User: A methionine on a loop of the target, a DUF6941 family protein from Rhodococcus, touches both a phenylalanine and a glutamate of this 77-residue minibinder.

Target sequence: MRIAAAFLATQVTMPEGAGILNVLDAGVSWIDRPSYPAPLSLRLAIFVQPAPEEYGTTVDMTMEIRDESTSDISQPGLKVAALKGKIEPTLNATANGDSFGVLVPLVIDLGSVPIPFHGHYRIKLCVGNAETAVDFQARVSEA

Starting binder: RIADVDVEYDEDENKLLVRVVLPFPGYIVRWAVETPVEAGLSDEEAAEKGLRLARELFPEVLKEPVRLRYRRRRRHQ

Modelled complex:
């Protein structure tokens, strides 16, 4: 399975039954808040592309958000959020068996994730053997 | 039109398993997510937590009322 895209956005919606996304402000890489802890208030948009042989099979997926601000520690940063799951794409009887170019959209609402401090953060996403990272900064806004 | 959400409370392992079916043109995606929970949840508390998690993960699919199926799993006395 391939991760074709992963990014933060302020709004991500999915027209009913369409398997496509409407995205506003794709590619957010920072938030500004007057103080912390504060809600992330963003959505994570993901497109994965199953290989033809992966339809009808189950693939593991994980997501972790970690505080990566400390440069003095070789240990992984503080885990702010985590998700462990499995996905199984299955062709419908009406698909004619042709999955060429199909992208599976996933939208994860991170709106309530508490960001504890200003700093650097990394969202690590693993889908099967594929992995990617989406980085962002949490910054203190001026009053 | 009505999405199905399955919630299973594994009391022995203190986990919720949440399953959702996401319909798309030409295919479907079955999603299963597990999350740790505290011990001693009532069935009502566990079902409510599972549904809340499902709506946070799939807000664009689970906007409307859903068909919730809930079970508690306990291996043995």
């Amino acid at each position: 399975m391939r991760i074709a895209a992963a990014f933060l956005a302020t709004q991500v919606t999915m027209p009913e039954g369409a398997g496509i996304l409407n995205v506003l402000d794709a590619g957010v890489s920072w938030i500004d808040r007057p103080s912390y802890p504060a809600p992330l208030s963003l959505r994570l948009a993901i497109f994965v592309q199953p290989a033809p042989e992966e339809y009808g099979t189950t693939v593991d997926m994980t997501m972790e958000i970690r505080d990566e601000s400390t440069s003095d520690i070789s240990q992984p940063g503080l885990k702010v959020a985590a998700l462990k799951g499995k996905i199984e794409p299955t062709l419908n009887a009406t698909a004619n068996g042709d999955s060429f170019g199909v992208l599976v959209p996933l939208v994860i609402d991170l709106g309530s994730v508490p960001i504890p401090f200003h700093g650097h953060y990394r969202i690590k996403l693993c889908v099967g053997n594929a992995e990617t990272a989406v980085d962002f900064q949490a910054r203190v806004s001026e009053a | 039109r009505i999405a199905d959400v399955d919630v299973e409370y594994d009391e022995d392992e203190n986990k919720l398993l949440v399953r959702v079916v996401l319909p798309f043109p030409g295919y479907i995606v079955r999603w299963a997510v597990e999350t740790p929970v505290e011990a001693g949840l009532s069935d009502e508390e566990a079902a409510e937590k599972g549904l809340r998690l499902a709506r946070e993960l799939f807000p664009e699919v689970l906007k409307e009322p859903v068909r919730l199926r809930y079970r508690r799993r306990r291996r043995h006395q």

How do they fit together?

Model: That is target M14, contacted by binder F24 and E60. The binder's third strand also pairs with the target's backbone from K84 to N92. All structures and outcomes here are computed predictions, not measurements, and real binding may differ. Each candidate is compared with the reference, the best design so far.

User: Binder E60, in the second helix, touches target T13 and M14 and forms a salt bridge with R43. Would E60→D be preferred over the reference?

Model: No; neither is predicted to bind better. Aspartate keeps the contacts with target T13 and M14 but loses the salt bridge, probably because it is shorter.

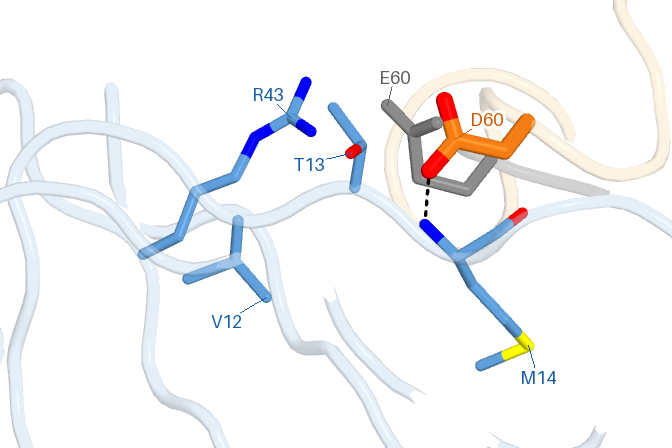
E60→D beside target T13, M14 and R43, with the old side chain gray, the new one orange and target residues blue. Here and below, any dashes link polar atoms that lie close in one sampled model; a bond that most other predictions lack is treated as absent in the text.

User: E60→K reverses that charge beside target R43. Gain, loss, or wash?

Model: A predicted loss. No reliable pose emerges, though repulsion between lysine and target R43 is a plausible cause.

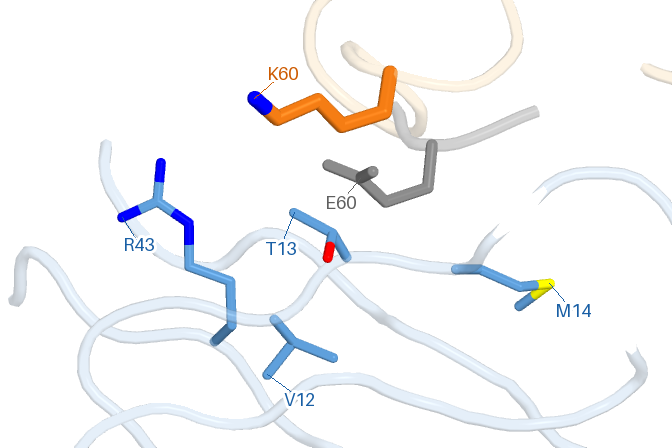
E60→K beside target T13, M14 and R43.

User: Binder V29, in the third strand, rests against target I87, P89 and V104, while binder V61 grazes target M14. Is V29→L with V61→E better, worse, or the same?

Model: About the same, as modelled. Leucine keeps target P89 and V104 but loses I87, and glutamate settles against M14.

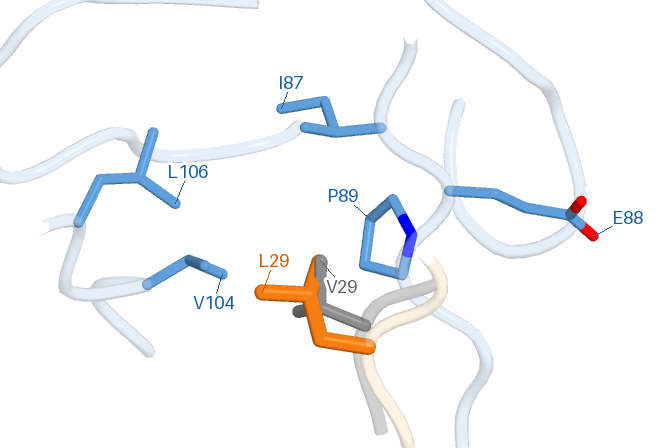
V29→L among target I87, P89 and V104.

User: Binder E56, in the first helix, shares a backbone hydrogen bond with target D109. Would E56→W be preferred?

Model: No; expected binding is similar. Tryptophan touches and hydrogen-bonds to target S112, and the pose shifts, apparently trading contacts without net benefit.

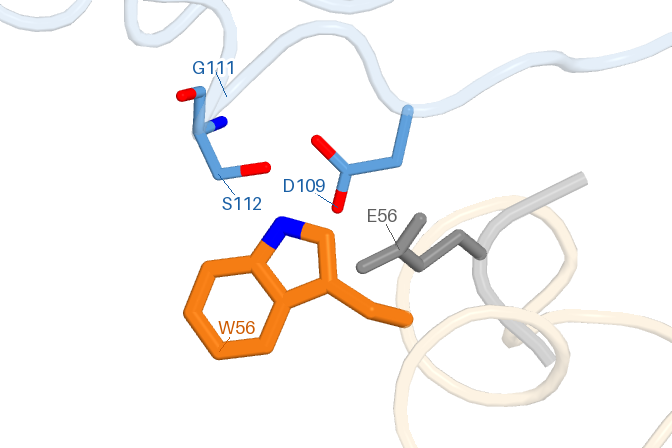
E56→W near target D109, G111 and S112.

User: Binder F24, in the second strand, contacts target M14, G19 and P105, and binder A32 pairs with target K86. F24→H with A32→S: gain, loss, or wash?

Model: A predicted wash. Histidine retains target M14 and P105, perhaps because it still offers a ring, while serine loses the backbone pairing.

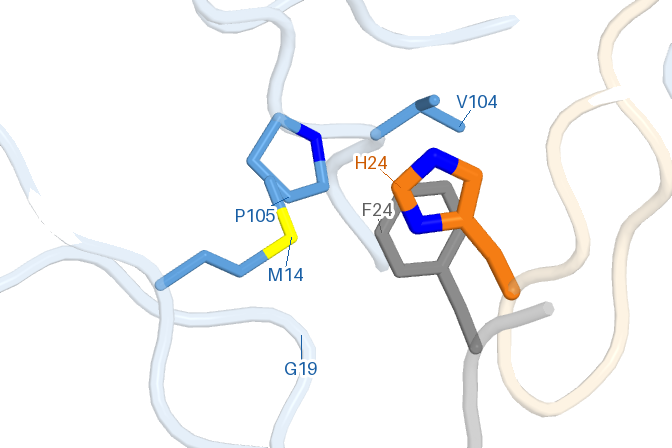
F24→H near target M14, G19 and P105.

User: Binder A39 sits in a loop without steady target contact. Is A39→E better, worse, or the same?

Model: Much the same in the prediction. Glutamate finds no lasting partner either, which probably explains it.

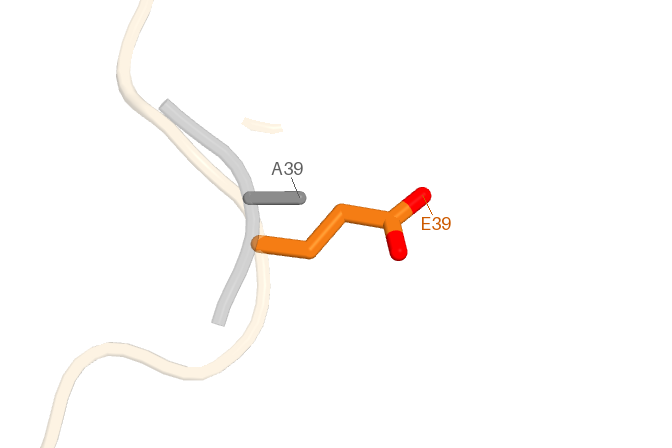
A39→E, with no target residue close enough to draw.

User: Binder P59, in the second helix, lies against target R43 and D109. Would P59→D be preferred?

Model: No, the reference is predicted to bind better. The candidate cannot be placed with confidence. Aspartate may repel target D109, or the helix may need proline's rigidity at its start.

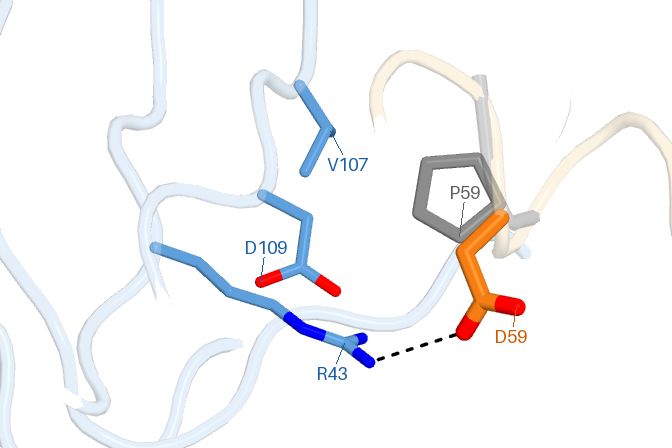
P59→D beside target R43, V107 and D109.

User: V29→A shrinks the binder side chain facing target I87, P89 and V104. Gain, loss, or wash?

Model: A computed wash. Alanine only brushes target K86, I87 and L106. With leucine also tolerated, size seems to matter little here.

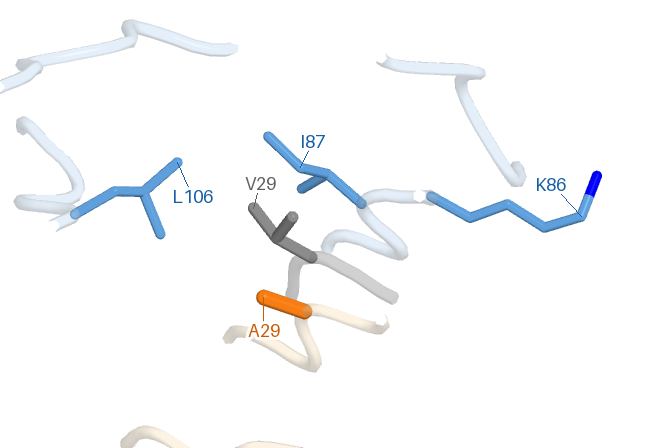
V29→A near target K86, I87 and L106, with the old binder laid onto the new pose.

User: Binder E34 pairs with and leans on target K84, while binder E60 bridges to target R43. Is E34→Y with E60→H better, worse, or the same?

Model: Worse, by prediction, with no dependable pose. Losing the acid near target R43 would fit the earlier results, but the tyrosine could also be responsible.

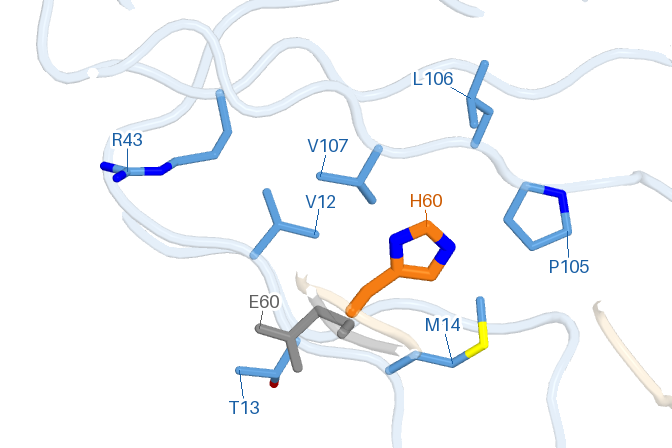
E60→H near target T13, M14 and R43.

User: Binder A32, in the third strand, shares a backbone hydrogen bond with target K86. Would A32→S alone be preferred?

Model: Yes, it is predicted to bind better and becomes the reference. The backbone bond stays, binder W31 gains target I108, and binder V29 loses target I87. Serine may suit a strand better than alanine, though it brought no gain alongside F24→H.

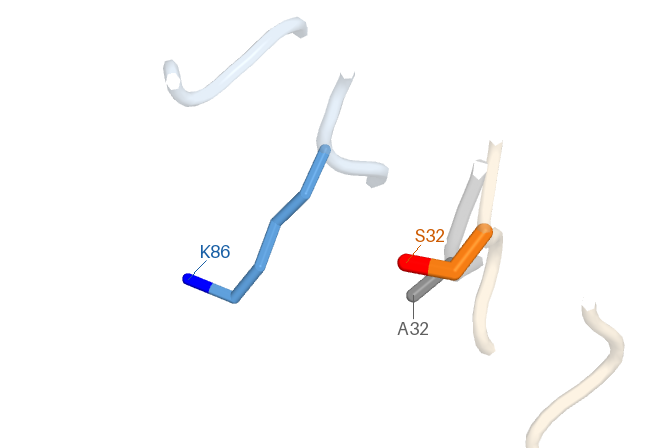
A32→S beside target K86.

User: Binder V33 touches target L83, and binder E60 still meets target T13, M14 and R43. V33→K with E60→Q: gain, loss, or wash?

Model: An expected loss, and the pose is uncertain. Putting a charge against target L83 or removing the one opposite R43 could each hurt.

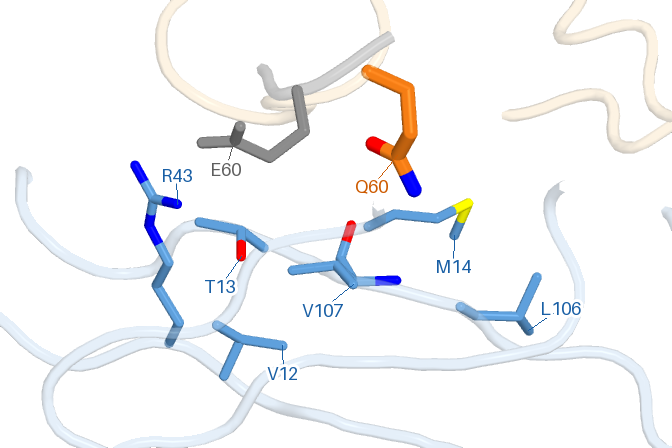
E60→Q near target T13, M14 and R43.

User: Binder E44, in the first helix, has no consistent target contact. Is E44→A better, worse, or the same?

Model: About the same, as computed, presumably because alanine also stays out of the interface.

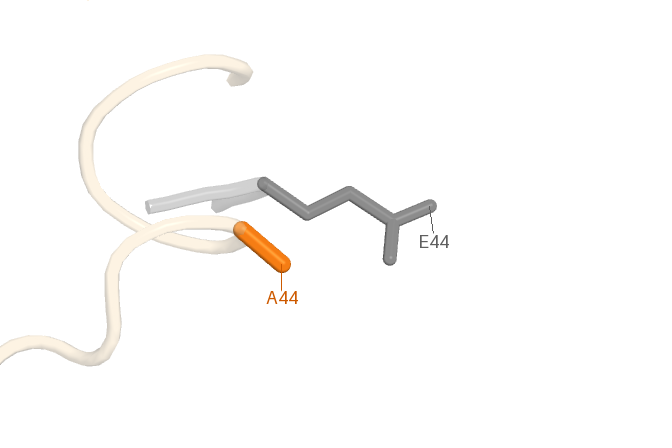
E44→A, with no target residue near enough to show.

User: Binder F24 lies against target M14, G19 and P105, and binder L57 against target L83. Would F24→N with L57→F be preferred?

Model: No, the predictions favor the reference. The new phenylalanine keeps target L83 and makes a backbone bond with D109, but asparagine has no steady contact, and nearby binder residues lose hydrogen bonds. A small polar group may suit that nonpolar patch poorly, though neither mutation is isolated.

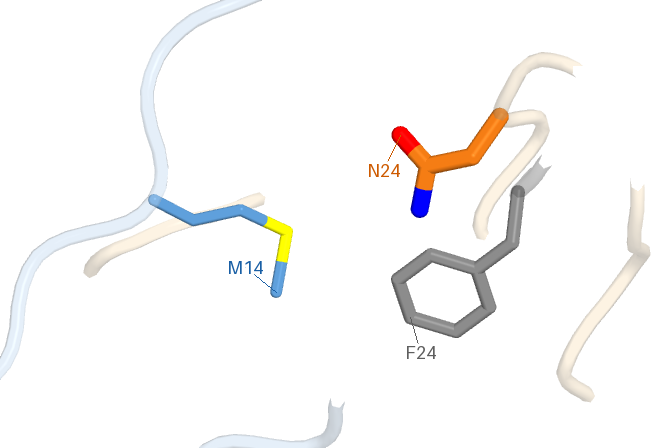
F24→N near target M14, with the old binder laid onto the new pose.

User: Binder R30 pairs with and rests on target E88, while binder W31 spans target M61, I87, L106 and I108. R30→V with W31→I: gain, loss, or wash?

Model: A modelled loss. Valine keeps only the backbone bond to target E88, and isoleucine misses M61 and I108. The smaller side chains probably cover too little surface, although either could dominate.

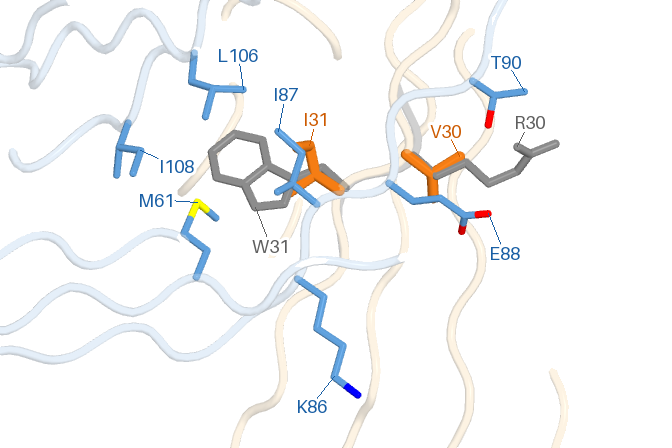
W31→I and R30→V near target M61, I87, E88, L106 and I108.

User: Binder D4, in the first strand, and R55, in the first helix, lack steady target contacts. Is D4→E with R55→K better, worse, or the same?

Model: Far better, by prediction, so both join A32→S in the reference. Neither new residue steadily touches the target, but the pose shifts. Binder G26 gains backbone bonds with target T90 and L91, while binder F24 leaves target G19 and P105. The contacts do not explain how these conservative mutations cause the shift.

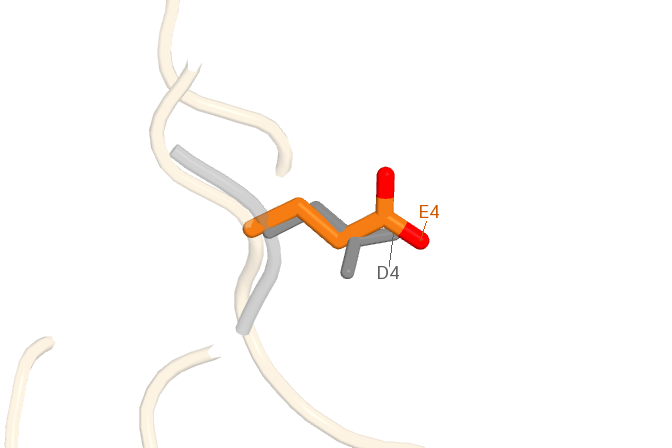
D4→E, with the old binder laid onto the new pose and no target residue close enough to draw.

User: Binder Y27 now touches target V104 and bonds through its backbone to T90, while binder I28 pairs with target E88. Would Y27→L with I28→K be preferred?

Model: No, the reference is expected to bind far better. The pose shifts, with leucine meeting target L91 and lysine pairing with T90. Binder G26 loses its new bonds and returns to target N92. This suggests the strand slips back toward its earlier alignment, through either mutation or both.

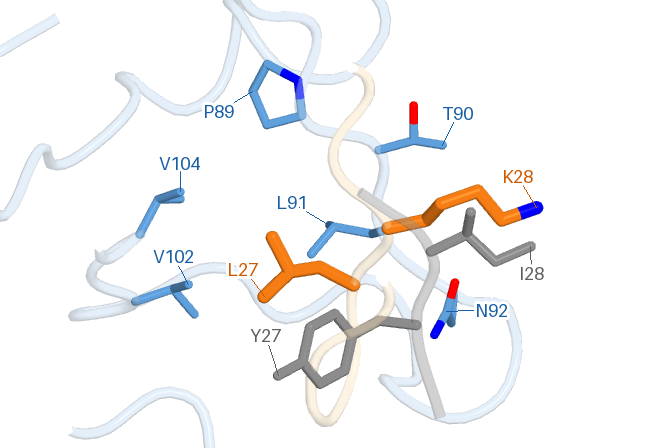
Y27→L and I28→K near target T90, L91 and V104, with the old binder laid onto the new pose.

User: Binder F24 now touches only target M14, and binder P65 sits in a loop without lasting contact. F24→M with P65→E: gain, loss, or wash?

Model: A predicted gain, and both are carried forward. Methionine keeps target M14, while the glutamate has no steady partner. Binder Y27 gains target I87 and P105, and binder E60 gains target M14. A flexible methionine may let its neighbors settle closer, but the credit cannot be separated from P65→E.

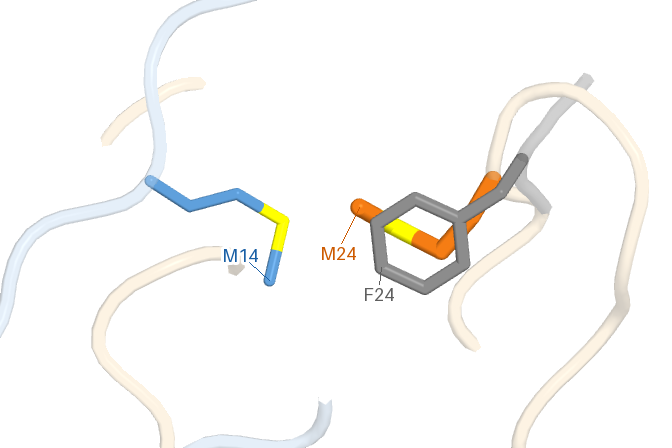
F24→M beside target M14.

User: Which design is best overall?

Model: The one carrying D4→E, F24→M, A32→S, R55→K and P65→E. It is predicted to bind far better than the start, with a confidently modelled interface.

Final binder: RIAEVDVEYDEDENKLLVRVVLPMPGYIVRWSVETPVEAGLSDEEAAEKGLRLAKELFPEVLKEEVRLRYRRRRRHQ

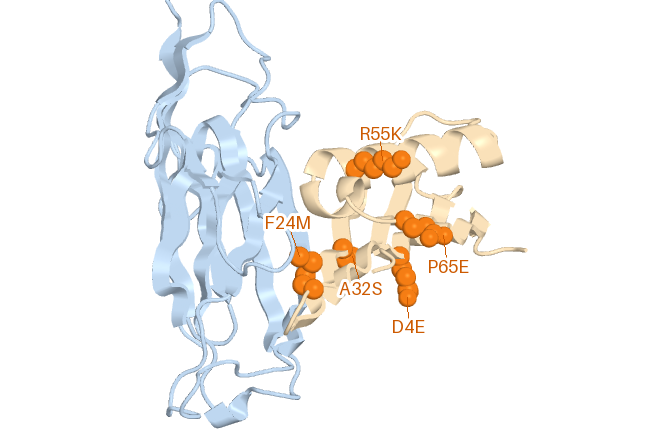
The final complex, with the target pale blue, the binder pale orange and side chains that differ from the start as orange spheres.

User: What does this target want from a binder?

Model: The predictions favor backbone pairing along its strand edge, with binder G26, I28, R30 and S32 opposite target T90, E88, K86 and K84, respectively. They favor large aromatics alongside: binder Y27 against target I87, V104 and P105, and binder W31 against target M61, L83 and I108. Binder R30 adds a salt bridge to target E88. Nearby, the favored binder has a nonpolar residue at 24 for target M14, proline at 59 and an acid at 60, although that acid's salt bridge is absent from the final pose.

The predictions argue against lysine at binder position 60 and aspartate at 59. Less certainly, because the mutations came in pairs, they discourage asparagine at 24, lysine at 28 or 33, and smaller side chains at 27, 30 and 31. They also favor E4 with K55, so positions outside the interface deserve attention too.